# Designing a three-helix minibinder against holo-[acyl-carrier-protein] synthase

The target was holo-[acyl-carrier-protein] synthase from an Armatimonadota bacterium, a member of the enzyme family that attaches the phosphopantetheine arm to acyl carrier proteins. The sequence used may be one domain of it.

Target sequence: MMPPVLTGGRVVSVGVDLADVVRIREAIARDPDRFAHRVLTDAEREYCFSRPDPAPHIAARFAAKEAVIKCLGGGCGLRDIEVVRALTGFPSISLSGRAEARANGRRVLISLSHLKEIATAFAVLVENEP

The binder was a 68-residue minibinder built from three helices.

Starting design: DEDDAAKQLKKMAKYFTPDQSKIAIKRIKKEAKDFIKKTDDKKTADPELLLATIAKALAANNDDDDDD

In silico complex, binder last:
């Protein structure tokens, strides 16, 4: 089921999510491999754990995946969504499995940020060019 | 640093009509409210500040610098 659809423009749907960086840090400290494997792709794990403090980066990706799931209306999992970090560009989203099917050839755009100990992600499903 | 959320939000905001921006801002505010209810530690950053940045970007796109 597609999410509630926005009309009158190019935006089809939006999703937003927030994640508590402190709780992510605690989960990593308790069982780093299990949490990371459940949430992150191999590429995401390599990037996040290469940072001096992985927790904000992991929290941002968790929020991003949740925001995208909301944007697509559910029915897909965290591992169907990958945040791709280009060396010289903005983060982008790569979809597979059920997430790709739900996007139905449309683009998902993402904005990631954090302030203090909250990570936020804003996802937008955009209609294809005419 | 210069590739931060503000630049990403500006690119995304160009796709929104004013009505879509209002709807999105309402959903963002609801999500912030829900997050605050679920948080058991009040010392975290104010979610309204984070979401104000998103809302400002969406609202600014609608205003289109017509004062000059």
């Amino acid at each position: 089921m597609m999410p509630p659809v926005l009309t009158g423009g190019r935006v089809v749907s939006v999703g937003v999510d927030l994640a508590d960086v402190v709780r992510i840090r605690e989960a990593i400290a308790r069982d780093p491999d299990r949490f990371a494997h459940r949430v992150l792709t191999d590429a995401e794990r390599e990037y996040c754990f290469s940072r001096p403090d992985p927790a904000p980066h992991i929290a941002a990706r968790f929020a991003a995946k949740e925001a995208v799931i909301k944007c697509l209306g559910g029915g897909c999992g965290l591992r169907d969504i990958e945040v791709v970090r280009a060396l010289t560009g903005f983060p982008s989203i790569s979809l597979s499995g059920r997430a790709e099917a739900r996007a139905n050839g449309r683009r998902v755009l993402i904005s990631l940020s954090h302030l203090k100990e909250i990570a936020t992600a804003f996802a937008v499903l955009v209609e294809n060019e005419p | 640093d210069e590739d931060d959320a503000a630049k990403q939000l500006k690119k995304m905001a160009k796709y929104f009509t004013p009505d879509q921006s209002k709807i999105a801002i309402k959903r963002i505010k609801k999500e912030a409210k829900d997050f605050i209810k679920k948080t058991d530690d009040k010392k975290t950053a104010d979610p309204e500040l984070l979401l104000a940045t998103i809302a400002k970007a969406l609202a600014a796109n609608n205003d289109d610098d017509d004062d000059d």

The structures here are models, and each outcome is a predicted change in binding, not one measured in the laboratory.

## The site

The site was mostly a face of β-strands. Val14, Val16, Leu18, Leu109, Ile110, Leu115, Ile118, Phe122, Val124 and Val126 made it largely hydrophobic. Polar and charged groups lay among and around them: Ser111, Ser113 and Thr120 on strands, Asp20 on a strand, Arg10 and Lys116 in loops, and Arg23 and Lys70 on helices.

In the starting model, helix 1 of the binder lay along target residues 109 to 112. Phe16, in the loop after it, sat among Val11, Val14, Phe122 and Val124. Helix 2 ran past Val14, Val16 and Leu18, and helix 3 covered Leu115, Ile118 and Phe122. Each candidate below was compared with the reference, meaning the best design up to that point.

## Methionine 12 to isoleucine, tyrosine 15 to leucine, proline 47 to alanine

This trio of replacements was predicted to be beneficial, and the candidate became the reference. Ile12 kept Met12's hydrophobic neighbors Leu109, Ile110, Phe122 and Val124, losing only Ser111. Leu15 gave up Tyr15's hydrogen bond to Arg107 and its contacts with Arg10 and Leu109, but stayed on Val126. Ala47 made only slight contact with Leu18 and Ile118. A likely reason is that compact, nonpolar side chains suited the greasy strands under helix 1, though the three effects cannot be separated.

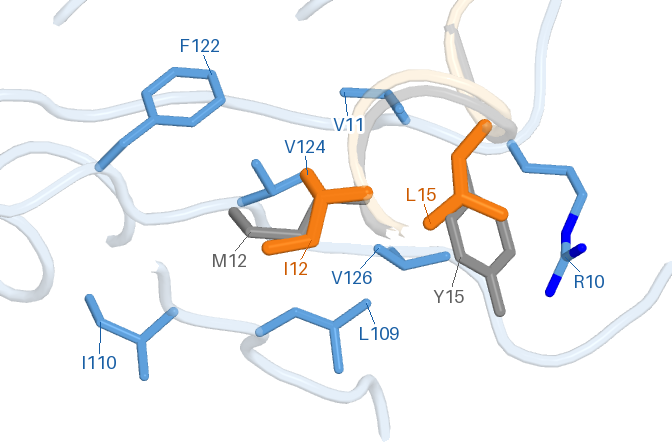
Methionine 12 to isoleucine and tyrosine 15 to leucine near target residues Leu109, Ile110, Phe122, Val124 and Val126, with the old side chains gray, the new ones orange and the target's residues blue. In every panel, a dashed line is a polar contact in that particular model; only those that persist from model to model count as bonds in the text.

## Leucine 15 to isoleucine, arginine 27 to glutamine, leucine 58 to threonine

The predicted effect was negative, so the reference stayed. Ile15 held Val126 and added Arg10 and Val11, while Gln27 moved from Pro4 to Val14. On helix 3, Leu58 had rested against Phe122, and Thr58 only grazed it. The smaller, more polar threonine probably weakened that hydrophobic contact, but the blame cannot be assigned to it alone.

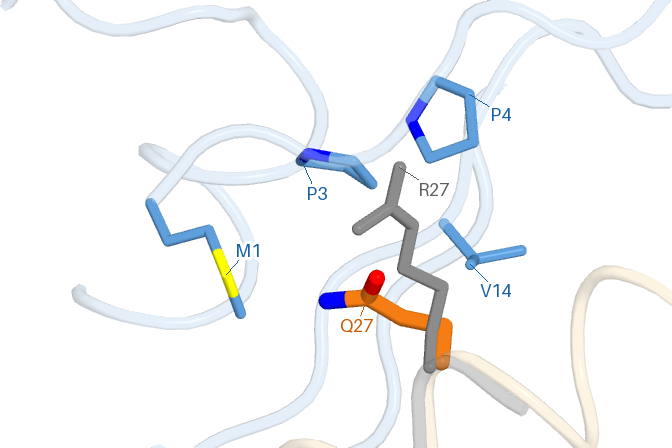
Arginine 27 to glutamine near target residues Pro4 and Val14.

## Isoleucine 28 to methionine, leucine 58 to tryptophan

Together these were expected to hurt badly, and the reference was kept. The contacts do not account for so large a drop: Met28 held Val16 and gained Phe122, and Trp58 still touched Phe122. Elsewhere, Ala24 lost Val14 and Leu50 lost His114. The added bulk may have disturbed the packing around it, but that is only a guess.

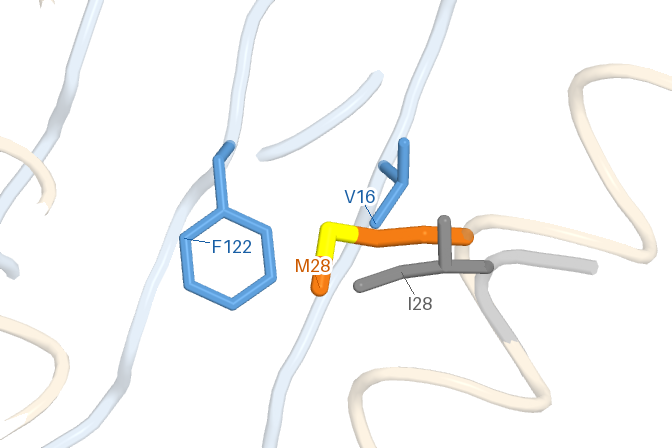
Isoleucine 28 to methionine beside target residues Val16 and Phe122.

## Aspartate 1 to serine, aspartate 46 to threonine

This pair was predicted to be advantageous and became the new reference. Asp1 had only brushed Arg85, and Ser1 made no lasting contact. Asp46, on helix 3, had sat on Leu115; Thr46 kept that neighbor and added Ile118. An uncharged side chain with a methyl group plausibly suits two hydrophobic residues better than an acid does.

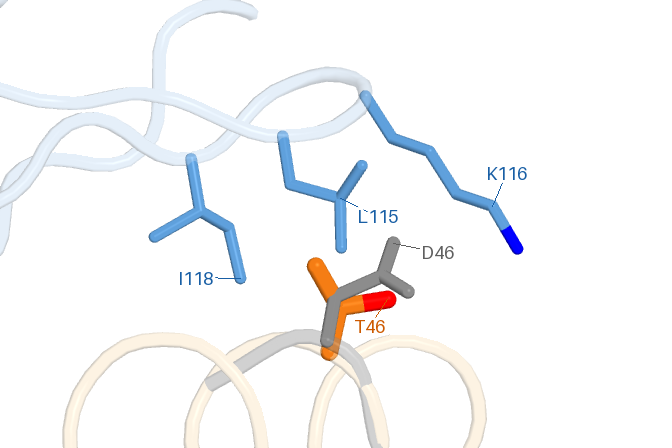
Aspartate 46 to threonine near target residues Leu115 and Ile118.

## Threonine 46 to phenylalanine, leucine 51 to methionine

The predicted effect was neutral, and the reference did not change. Phe46 kept Leu115 but exchanged Ile118 for Lys116, while Met51 held Leu18 and added Val16. The larger side chains shifted contacts without a clear net gain.

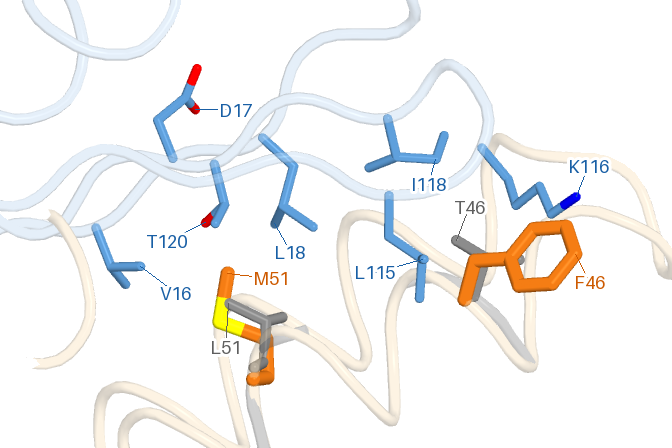
Threonine 46 to phenylalanine and leucine 51 to methionine near target residues Val16, Leu18, Leu115, Lys116 and Ile118.

## Aspartate 4 to glycine, isoleucine 28 to phenylalanine

This candidate was predicted to be deleterious and was set aside. Asp4, near the start of helix 1, had touched Gly89 and Phe90; glycine has no side chain to replace those contacts, which may explain part of the loss. Phe28 kept Val16 and gained Phe122, yet that did not rescue the prediction.

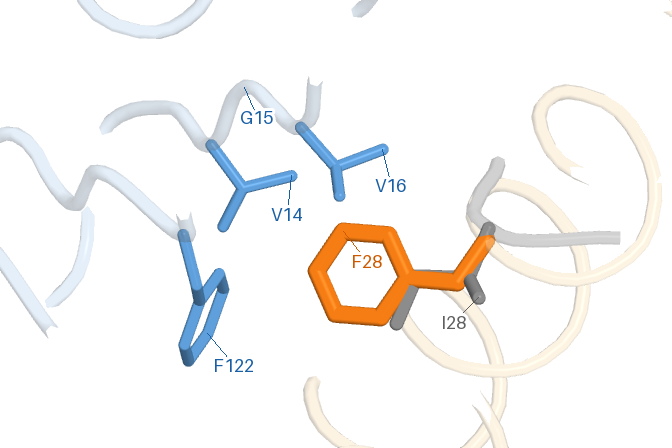
Isoleucine 28 to phenylalanine near target residues Val16 and Phe122.

## Lysine 7 to glutamate, leucine 50 to tryptophan

The two replacements were expected to hurt, leaving the reference in place. Lys7 had lain against Phe90, and Glu7 made no steady contact. Leu50 had covered His114, Leu115, Ile118 and Thr120. Trp50 formed a hydrogen bond to Thr120 and reached Ser113, but lost the other three. Its size probably prevented it from filling leucine's hydrophobic place.

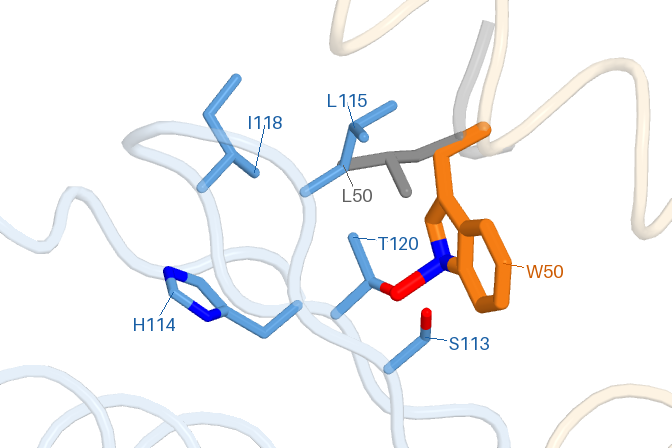
Leucine 50 to tryptophan near target residues Ser113, His114, Leu115, Ile118 and Thr120.

## Glutamine 8 to arginine, phenylalanine 16 to lysine

The prediction here was strongly damaging, and the reference stood. The model gave no binding arrangement reliable enough to read new contacts from. In the reference, Gln8 touched Phe90 and its side chain hydrogen-bonded to the backbone of Ile110, while Phe16 was surrounded by Val11, Val14, Phe122 and Val124. Placing lysine's charge among those nonpolar residues is a likely cause, although Arg8 could have contributed.

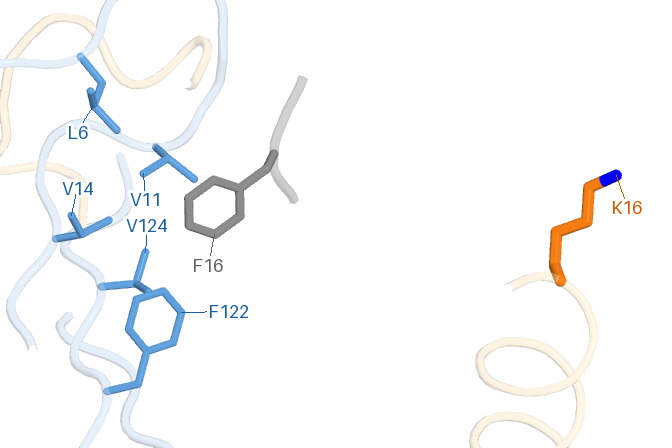
Phenylalanine 16 to lysine, laid onto the earlier design's pose, near target residues Val11, Val14, Phe122 and Val124.

## Phenylalanine 16 to isoleucine, phenylalanine 35 to tyrosine

A negative effect was predicted, and the reference was retained. Ile16 was hydrophobic but smaller, and it kept only Val11 and Phe122, losing Val14 and Val124. Tyr35 held the same partners as Phe35, Leu18 and Ile118. The shrunken contact at position 16 is the more visible explanation, but the pair was never split.

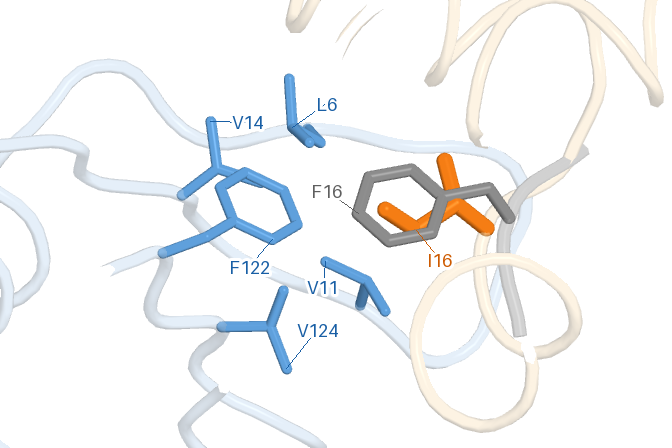
Phenylalanine 16 to isoleucine near target residues Val11, Val14, Phe122 and Val124.

## Leucine 9 to methionine, isoleucine 54 to alanine

This combination was predicted to be damaging, so nothing was carried forward. Met9 stayed on Ser111 and gained Phe122. Ile54, on helix 3, had rested on Phe122, and Ala54 no longer reached it. Losing that hydrophobic bulk is a reasonable, though unisolated, reason.

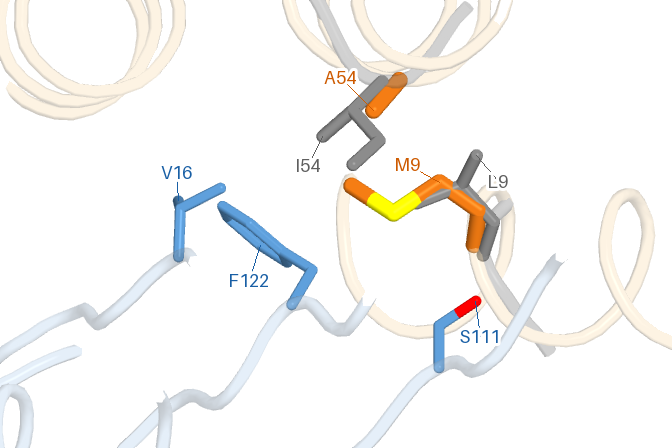
Leucine 9 to methionine and isoleucine 54 to alanine near target residues Ser111 and Phe122.

## Arginine 27 to valine, glutamate 31 to aspartate

The predicted effect was positive, and this candidate became the reference. Arg27 had touched Pro4, with its side chain hydrogen-bonded to the backbone of Val14; Val27 rested directly on Val14. Glu31 had formed a salt bridge with Lys70 while sitting near the like-charged Asp17. The shorter Asp31 hydrogen-bonded through its side chain to the backbone of Val16, and its own backbone bonded to Lys70. The clash of charge with Asp17 was no longer seen, which may have helped, as may the nonpolar match at Val14.

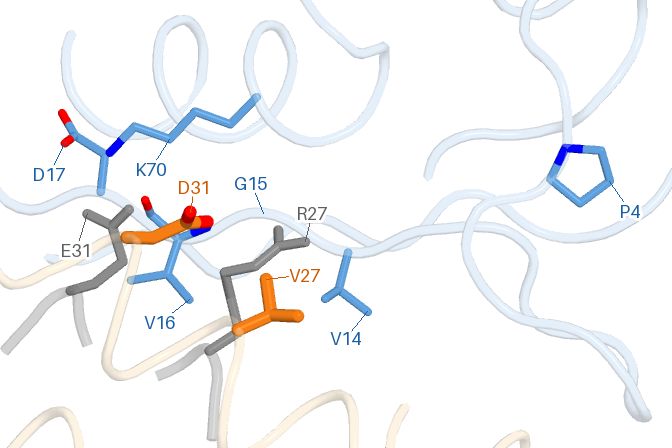
Glutamate 31 to aspartate and arginine 27 to valine near target residues Pro4, Val14, Val16, Asp17 and Lys70.

## Leucine 9 to valine, phenylalanine 16 to methionine

Predicted binding fell sharply, and the reference remained. Val9 made only light contact with Ser111 and Phe122, where Leu9 had been firmly placed. Met16 kept Val11 but lost Val14, Phe122 and Val124. Both replacements gave up hydrophobic contact, which fits the result without dividing the blame.

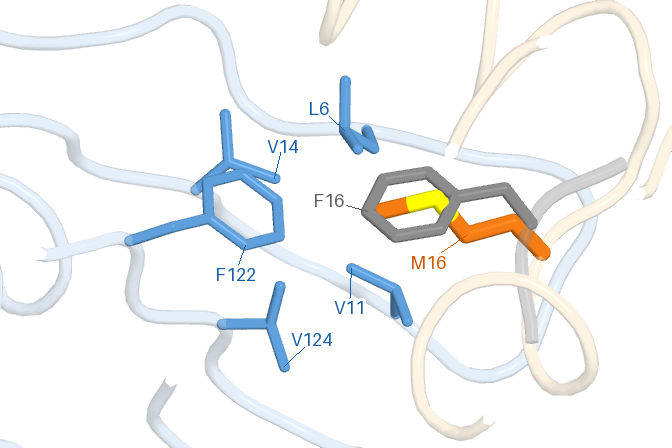
Phenylalanine 16 to methionine near target residues Val11, Val14, Phe122 and Val124.

## Alanine 5 to methionine, isoleucine 28 to leucine

This pair was predicted to be deleterious and was not adopted. Ala5 had lightly touched Ser111 and Leu112, and Met5 sat on Ser113 instead. Leu28 kept both Val16 and Phe122. The contacts offer little explanation; a bulky, oily side chain beside a polar serine may be a poor match.

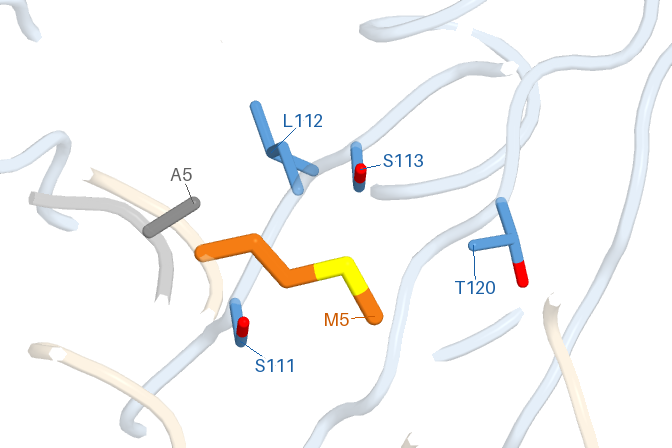
Alanine 5 to methionine near target residues Ser111, Leu112 and Ser113.

## Glutamate 2 to leucine, alanine 5 to methionine

These replacements were expected to hurt, and the reference was unchanged. Leu2 gained Leu115, and Met5 reached Ser113 and Thr120. Meanwhile, Gln8 lost its hydrogen bond to the backbone of Ile110, and Ile12 lost Ile110 and Ser111. The new bulk at the start of helix 1 may have cost more established contacts further along.

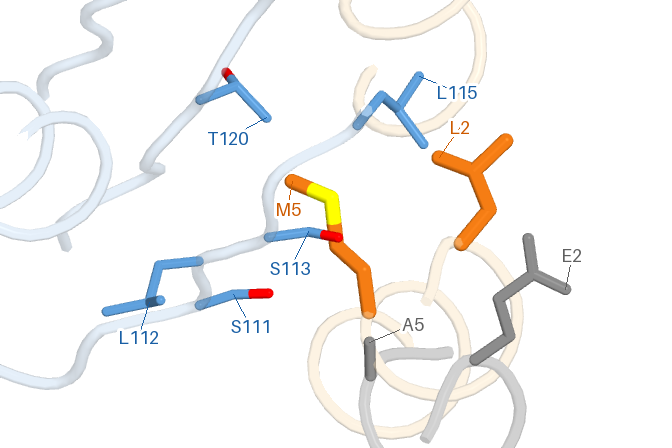
Alanine 5 to methionine and glutamate 2 to leucine near target residues Ser113, Leu115 and Thr120.

## Aspartate 31 to glutamate, alanine 59 to leucine

The predicted effect was negative, and the reference held. Position 59 had no steady target contact before or after. Glu31 regained the salt bridge with Lys70 but lost the hydrogen bond to the backbone of Val16 and again sat near Asp17. That like charge is a plausible cost, and Ile28 also lost Val16 and Phe122.

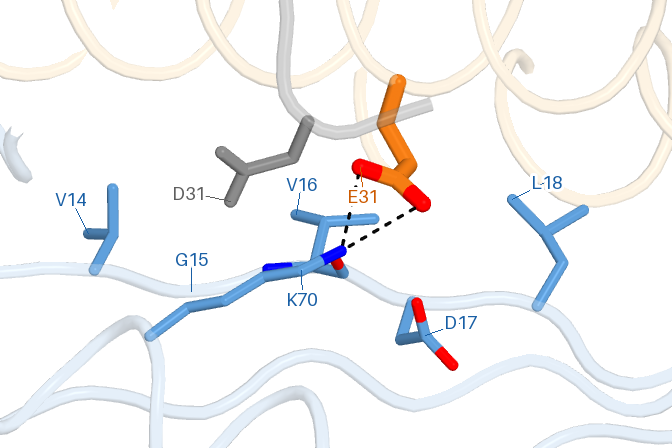
Aspartate 31 to glutamate near target residues Val16, Asp17 and Lys70.

## Aspartate 31 to glutamate, lysine 33 to asparagine

With a different partner, the same replacement at position 31 was again predicted to be damaging, and the reference stayed. Neither Lys33 nor Asn33 held the target. Glu31 repeated its pattern: the salt bridge with Lys70 returned, Asp17 was close, and the bond to Val16 was gone. Two candidates with otherwise non-contacting partners point toward position 31, without proving it.

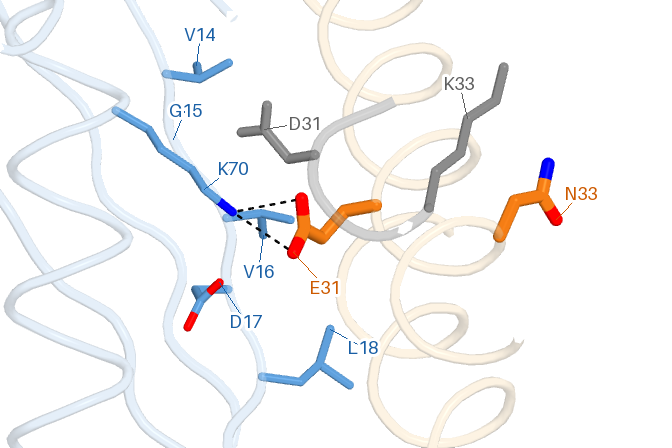
Aspartate 31 to glutamate and lysine 33 to asparagine near target residues Val16, Asp17 and Lys70.

## Alanine 5 to methionine, leucine 9 to valine

The outlook was negative here too, and the reference was kept. Met5 spread over Ser111, Leu112, Ser113, Thr120 and Ala121, while Val9 kept Phe122 but lost Ser111. Gln8 exchanged its bond to the backbone of Ile110 for one to Ser111, and Ile12 lost Ser111 and Phe122. More contact at position 5 evidently did not compensate for the losses nearby.

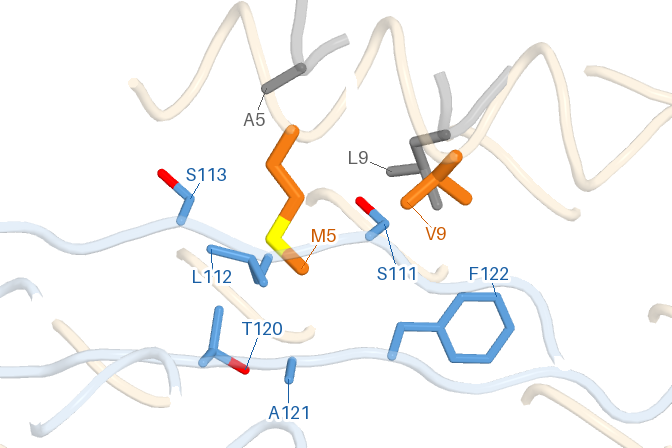
Alanine 5 to methionine and leucine 9 to valine near target residues Ser111, Ser113, Thr120, Ala121 and Phe122.

## Isoleucine 12 to arginine, leucine 15 to glutamate

A severe loss was predicted, so the reference stood. No dependable binding arrangement emerged, and the new contacts are therefore unknown. Ile12 had been surrounded by Leu109, Ile110, Ser111, Phe122 and Val124, and Leu15 had rested on Val126. Charges introduced on this largely nonpolar surface are the probable reason.

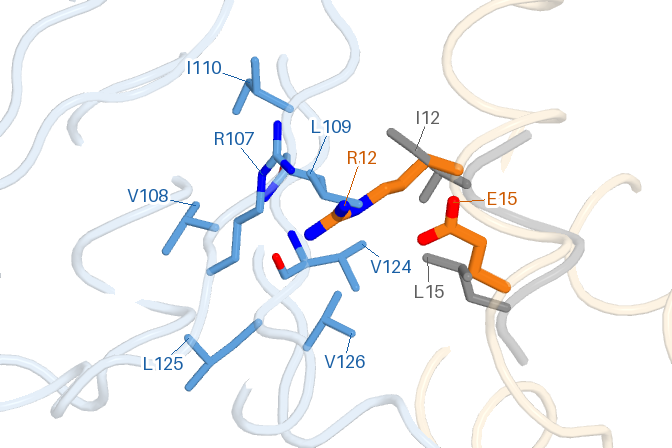
Isoleucine 12 to arginine and leucine 15 to glutamate, laid onto the earlier design's pose, near target residues Leu109, Ile110, Val124 and Val126.

## The final design

The best design was the candidate that brought in Val27 and Asp31. It also carried Ile12, Leu15, Ala47, Ser1 and Thr46, and was predicted to bind far better than the starting design.

Final design: SEDDAAKQLKKIAKLFTPDQSKIAIKVIKKDAKDFIKKTDDKKTATAELLLATIAKALAANNDDDDDD

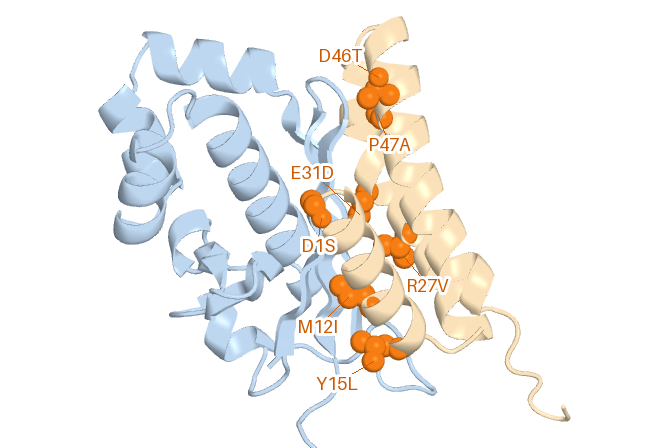
The whole final complex, with the target pale blue, the binder pale orange and the side chains that differ from the start shown as orange spheres.

## What this target wants from a binder

The predictions favor a hydrophobic core made by Leu9, Ile12, Leu15 and Phe16. Position 12 wants a compact nonpolar side chain, and position 15 is best served by leucine among those tried. Position 16 favors a large aromatic: lysine, isoleucine and methionine all appeared in losing candidates, always with a partner. Leu9 also seems worth keeping, as does a small residue at position 5, where methionine lost in three different pairings.

On helix 2, Val27 against Val14 and Ile28 against Val16 and Phe122 form the nonpolar stretch. Asp31 suits the spot between Val16's backbone and Lys70, while glutamate there brings back the like charge of Asp17. On helix 3, Leu50, Ile54 and Leu58 cover Ile118 and Phe122, and the changes tried at each fared worse in combination. Thr46 is favored over aspartate, with phenylalanine about equal.

What to avoid, on these predictions, is charge facing the strands at positions 12, 15 and 16, and trimming the side chains that reach Phe122. Added bulk is no sure remedy either, since several larger side chains gained contacts without improving the predicted result. Most replacements were tested in groups, so these lessons are leads to test one at a time.